The target is a lipocalin-like domain-containing protein from Cytophagales.

Target sequence: MRLFTHCLLLFLLIGLFTQCKRETDPAPVTATTQTELLTTNPWRVERVTETGGKEINKSALGLETAVLFELLFQFNTNKVVRAINLTTRQIINAGDWSLVDNNTALDIQVTGFKGKFKIIQLTRQTLILQQDQVQVNGTKQVANLVFVPNI

Starting minibinder sequence: MDYERYKRELYEAYRRFVREAGGDRRLRRRLRRAYEEALELLREYHRQGEENPERREELDVAARFILYAFEVRAGRPSELARILRELRRR

Predicted structure:
């Protein structure tokens, strides 16, 4: 009786232990998913917001930020990003990109759009990059660049 | 980067847009602010091109887009004016 009871408890303990263990996905799997999302389509700026989500009026944005509304950004798997004129579809600039800081930021090396940008959101439908030095009404502040896919 | 040419083109565009604005003081203020901002960016890109000659072509492209952004800011109709034009279309 006592030996049977110990065997039953041991089986329950083993079963709970194996059921409760779940391996979480490591950063490499996350990087592959983000690379796939970034490179699937060109991105265009839909809006610029404060960090709390409030939209910044386009007329308040500095010209360097305002010019981004005229561009597509195409990320390629060979680590090149291209800035493309929305209207003419000419490639106007290019540079390198990489995922950095354990895949939490994009390092972008395109003139006029250089720096390390925190990835606030990246889905099939939305890319949100945080920029620390956006000119708004003549002063620099932190802002979110909200991109959407360009079909 | 062809800074002296772009500075001249920016100024000529600015003068034309101010003249076209006439007595619209809000528009003229917006134009002056955009002109001053564009000029500052051209100056900064020129400085970067002097410091980094290998980037001069890339900076020239960026400067041309600042000129374009200035023209859009200056000449783009307000949302209300766009709506009014659409309502007048037959």

Every structure and every effect on binding described here comes from computation, not from experiment.

The first candidate changes E to W at binder position 37, and binding is expected to fall far below that of the parent sequence, the best design so far. In the parent, E37 on helix 2 rests against the target's G62 and L63 and hydrogen-bonds to the L63 backbone. Tryptophan is much bulkier and cannot accept a hydrogen bond, which may explain why the variant has no reliable bound structure. E37 stays.

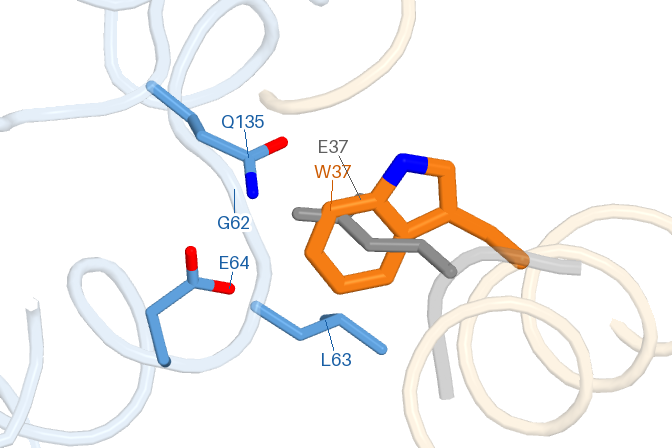
E to W at position 37 near the target's G62, L63, E64 and Q135, with the old side chain gray, the new one orange and target residues blue. In every panel, a dashed line is a polar contact in that particular model; the text follows the consensus of the predictions, so the two can differ.

R to Y at position 33, compared with the parent sequence, is predicted to preserve affinity. Neither side chain at this helix 2 site keeps a steady contact with the target, so the aromatic ring apparently has little to offer. The parent is kept.

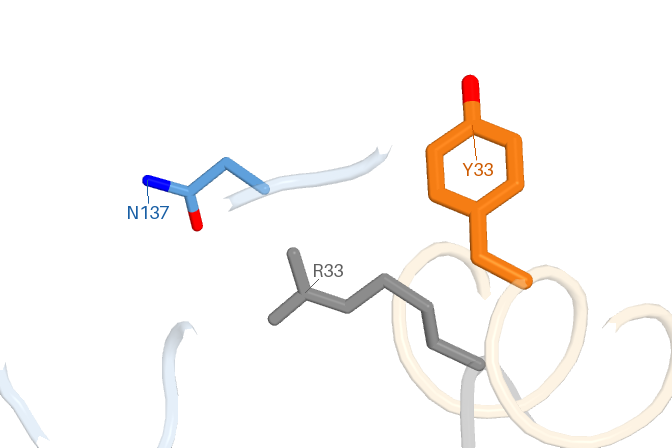
R to Y at position 33, with the target's N137.

Next is the binder carrying E to R at position 37 and F to A at position 65, which is predicted to underperform the parent by a wide margin. The parent's F65, on helix 3, packs against the target's V67, L71, N85 and I92, a largely hydrophobic patch that alanine is too small to cover. Arginine, meanwhile, gives up the hydrogen-bond acceptor at 37. Either change could explain why no convincing complex emerges, and both are dropped.

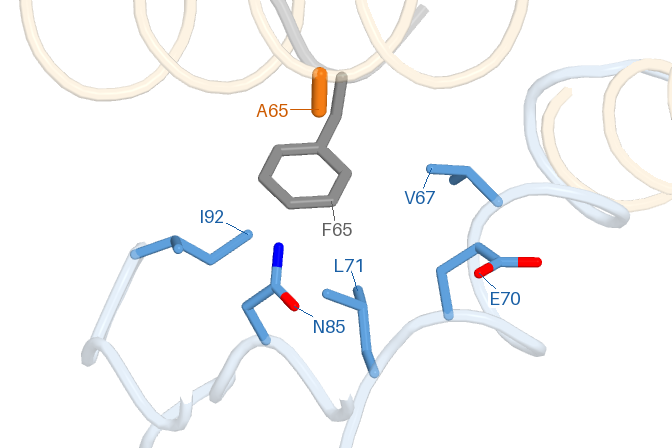
F to A at position 65, laid onto the parent's pose, with the target's V67, E70, L71, N85 and I92.

A variant with L to I at position 41, R to K at 55, V to A at 61 and I to Q at 66 is modelled as a much weaker binder than the parent. Binder residues L41, V61 and I66 pack on the target's E64, I92 and L63, respectively, while R55 hydrogen-bonds to its T111. The variant cannot be placed reliably. Losing hydrophobic surface at 61 and 66 is a plausible cause, but no substitution is isolated, and none is kept.

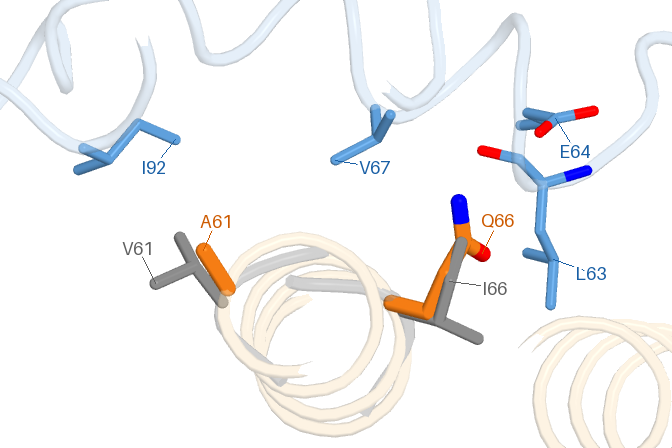
V to A at position 61 and I to Q at 66, laid onto the parent's pose, with the target's L63, E64, V67 and I92.

Applied together, L to R at position 41, R to A at 55, R to K at 76 and R to E at 82 are predicted to benefit binding. R41 puts a positive charge near the target's E64, though it only grazes the residue that leucine packed against. A55 gives up the hydrogen bond to T111 but may relieve repulsion from the target's K114. Positions 76 and 82 make no steady contact before or after. Elsewhere, the binder's F65 gains packing on G112, and its Y68 trades E70 for packing on V67 and a hydrogen bond to N85. The credit belongs to the group, and this candidate becomes the parent.

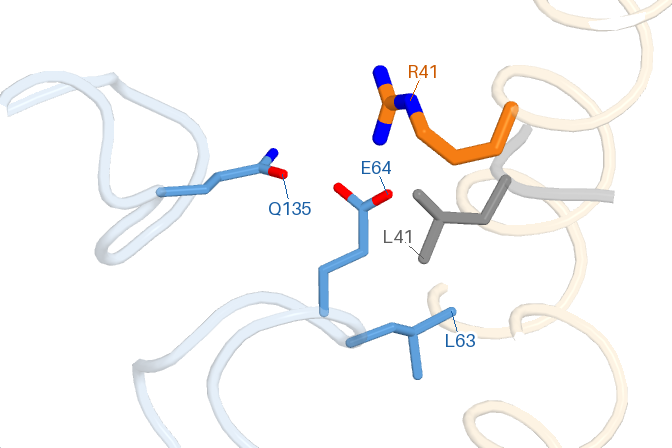
L to R at position 41, with the target's L63, E64 and Q135.

With A to E at position 13 and A to L at 21, the next candidate is computed to bind more strongly than the parent. Both sites lie on helix 1, and neither steadily touches the target before or after, so any effect is probably indirect. The binder's loop residue K76 gains packing and a salt bridge with the target's E70, while its L84 loses contact with I92. Both substitutions are carried forward.

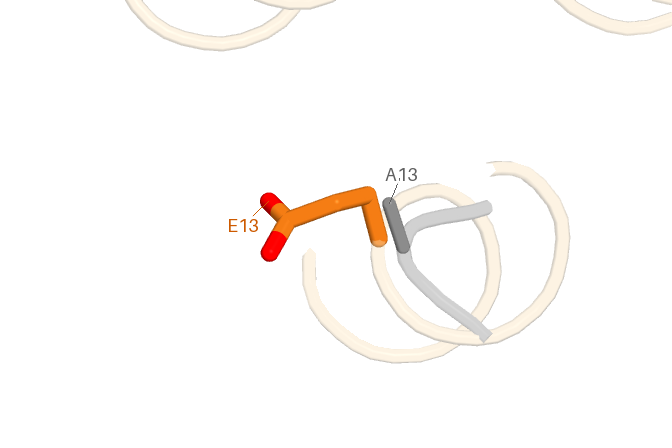
A to E at position 13, with no target residue close enough to be drawn.

Once A to I at position 34 is introduced, binding is expected to decrease relative to the parent. Both side chains only brush the target's L63, and the binder's R73 loses its hydrogen bond to the backbone of target residue L61. The branched side chain may shift helix 2 without adding useful packing. A34 remains.

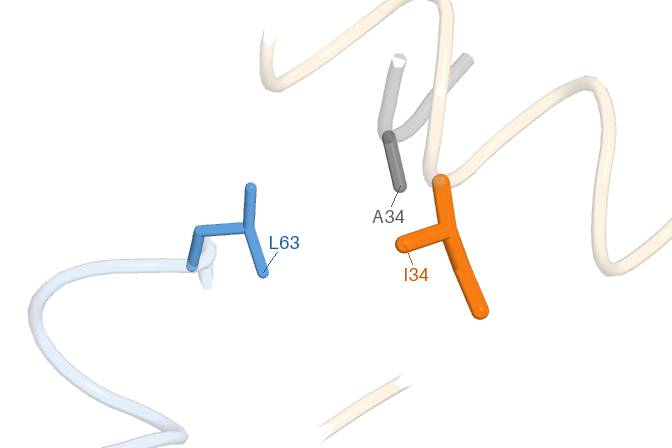
A to I at position 34, beside the target's L63.

F to D at position 65 is predicted to reduce affinity sharply. The parent's ring covers the target's V67, L71, I92 and G112, whereas the variant has no dependable bound arrangement. Aspartate is short, charged and costly to bury, so the result suggests that this patch needs a large nonpolar partner. F65 is retained.

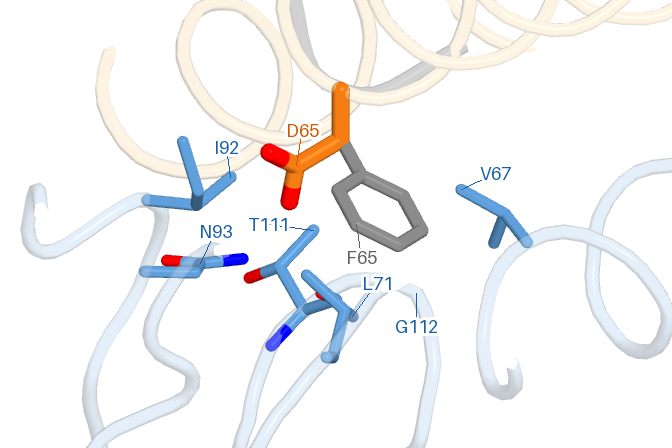
F to D at position 65, laid onto the parent's pose, with the target's V67, L71, I92, N93, T111 and G112.

The binder carrying A to I at position 34, I to L at 66 and R to E at 85 is predicted to fall well short of the parent. Position 34 still just grazes the target's L63, L66 loses the packing that isoleucine makes on E64, and position 85 on helix 4 has no steady contact in either form. I34 is already unfavorable alone, but the shares of the other two are unclear. The parent stands.

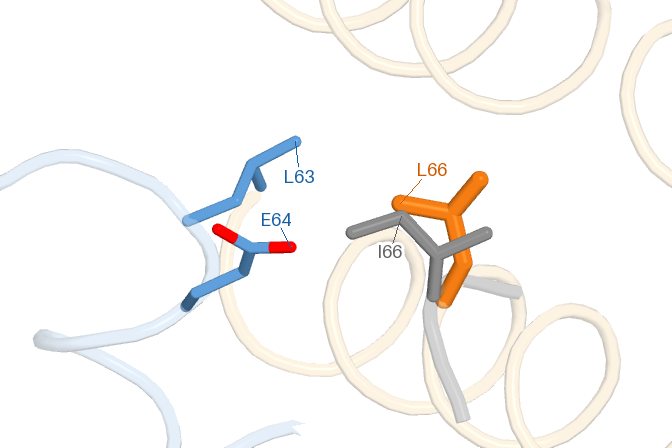
I to L at position 66, with the target's L63 and E64.

Set against the parent, a variant with E to Q at position 58, F to Y at 70 and E to L at 86 is a weaker predicted binder. Neutral Q58 loses a salt bridge to the target's K114 and only skims it and T111. L86 loses a hydrogen bond and packing with the target's N57, while position 70 stays marginally in touch with L63. The binder's Y45 also loses its hydrogen bond to E64, and its E37 now sits near that like charge. These polar losses probably add up, and the set is discarded.

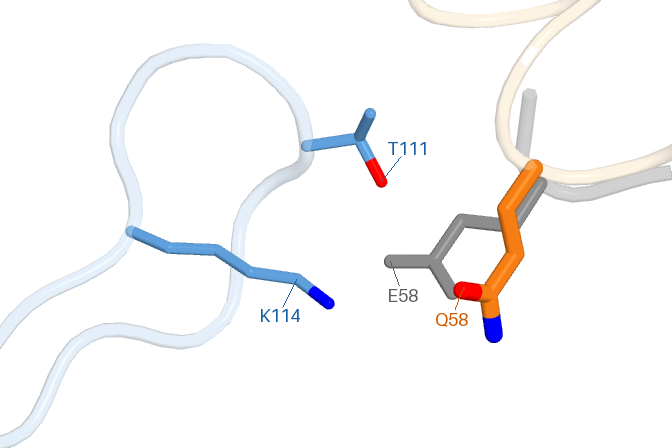
E to Q at position 58, with the target's T111 and K114.

Applied to the parent, R to A at position 30 is predicted to be highly beneficial. The arginine on helix 2 only brushes the target's S59, and alanine makes no steady contact. The binder's R73 gains a hydrogen bond to the backbone of the target's K58. Its K76 comes near that same lysine, a like charge, and no longer packs on E70. Removing a long, charged side chain may let the binder settle better against this helix. This is the new parent.

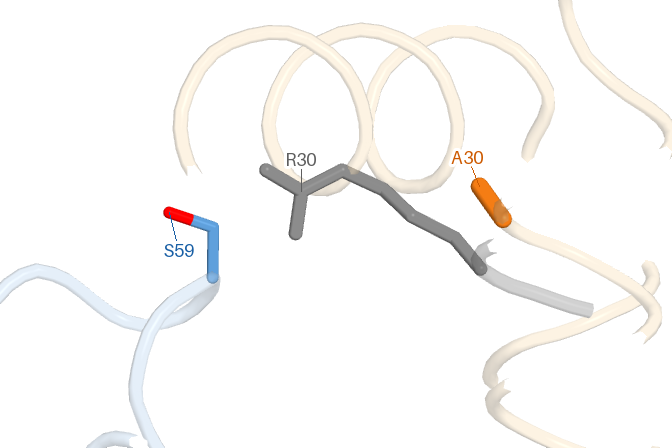
R to A at position 30, near the target's S59.

Evaluated alone, I to L at position 66 gives a binder computed to bind about as strongly as the parent. Isoleucine packs on the target's L63 and E64, and leucine on E64 only. Either shape seems acceptable, which suggests that L66 by itself does not explain the earlier large drop. The parent is unchanged.

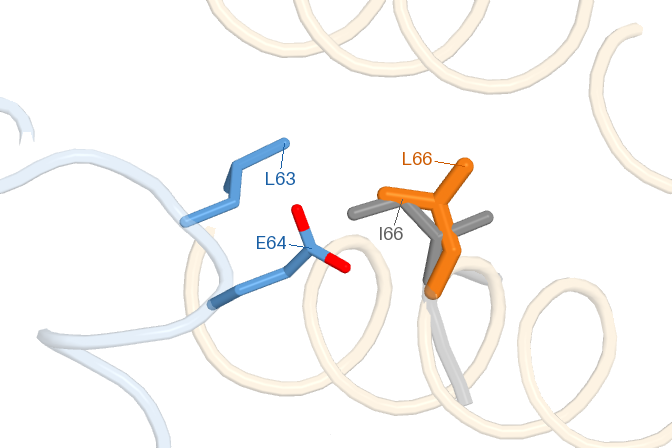
I to L at position 66, beside the target's L63 and E64.

With E to A at position 57, V to L at 61 and I to L at 66, all on helix 3, binding is expected to increase. Position 57 has no steady contact either way, position 61 keeps packing on the target's T111, and L66 again retains E64 but not L63. Since L66 alone is neutral, the gain probably involves the other two, perhaps through leucine's longer reach at 61, though the contacts do not settle this. All three enter the parent.

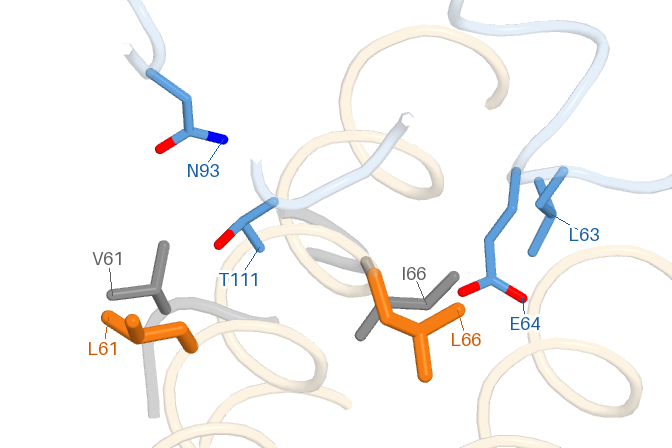
I to L at position 66 and V to L at 61, with the target's L63, E64, N93 and T111.

R to E at position 41 together with L to V at 61 is predicted to reduce affinity greatly. The parent's R41 forms a salt bridge with the target's E64, despite lying near the positive K140, and E41 replaces that attraction with like charges. V61 still packs on T111, but the binder's L66 loses contact with E64. Charge reversal is the likelier cause, as earlier parents tolerate V61, although it is not tested alone. Neither substitution is kept.

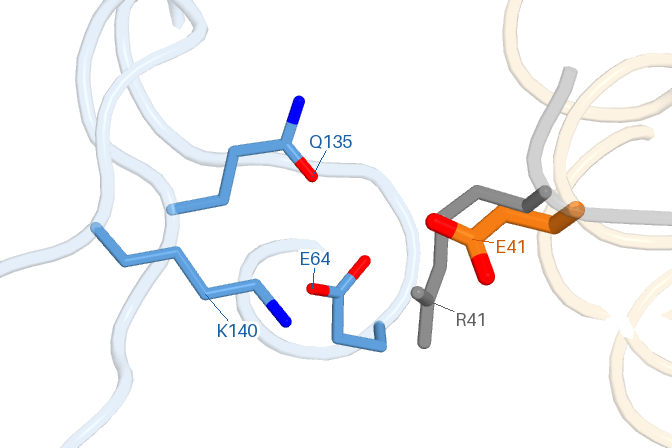
R to E at position 41, with the target's E64, Q135 and K140.

The binder carrying E to K at position 58 is predicted to underperform the parent. The salt bridge with the target's K114 gives way to two neighboring positive charges, and the binder's E79 stops packing on the target's K58. As with the earlier glutamine variant, the result suggests that this site prefers a negative charge. E58 stays.

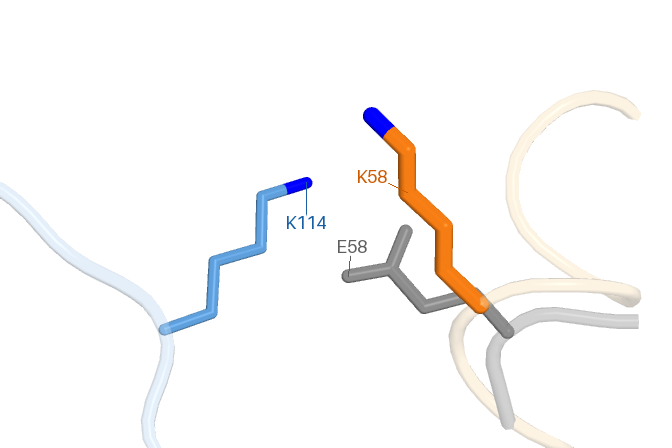
E to K at position 58, beside the target's K114.

The best design overall is therefore the parent formed by the substitutions at 57, 61 and 66. It is predicted to bind far better than the starting sequence, with a confidently modelled interface.

Best sequence: MDYERYKRELYEEYRRFVRELGGDRRLRRALRRAYEEALERLREYHRQGEENPEARAELDLAARFLLYAFEVRAGKPSELAEILRELRRR

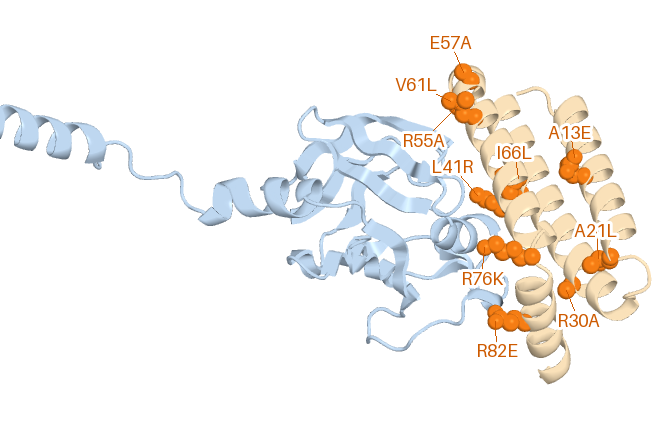
The whole final complex, with the target pale blue, the binder pale orange and side chains that differ from the start as orange spheres.

For this target, the predictions favor a nonpolar center on binder helix 3. F65 and Y68 cover the target's V67, L71 and I92, flanked by the small A69 and V72. Leucine at 61 packs on T111, and either leucine or isoleucine serves at 66.

Around that center, they favor matched polar partners: E37 and R73 for the target's backbone at L63, L61 and K58, R41 and Y45 for its E64, and E58 for its K114. At the rim, the modelled K76 and E79 pair with the target's E70 and K58, while I83 and R90 reach S59 and N137, although none of these contacts is tested in isolation.

Alanine is preferred to arginine at 30 and to isoleucine at 34. The predictions argue against tryptophan at 37, aspartate at 65 and lysine at 58, and, on the evidence of combined substitutions only, against arginine at 37, alanine at 65 and glutamate at 41.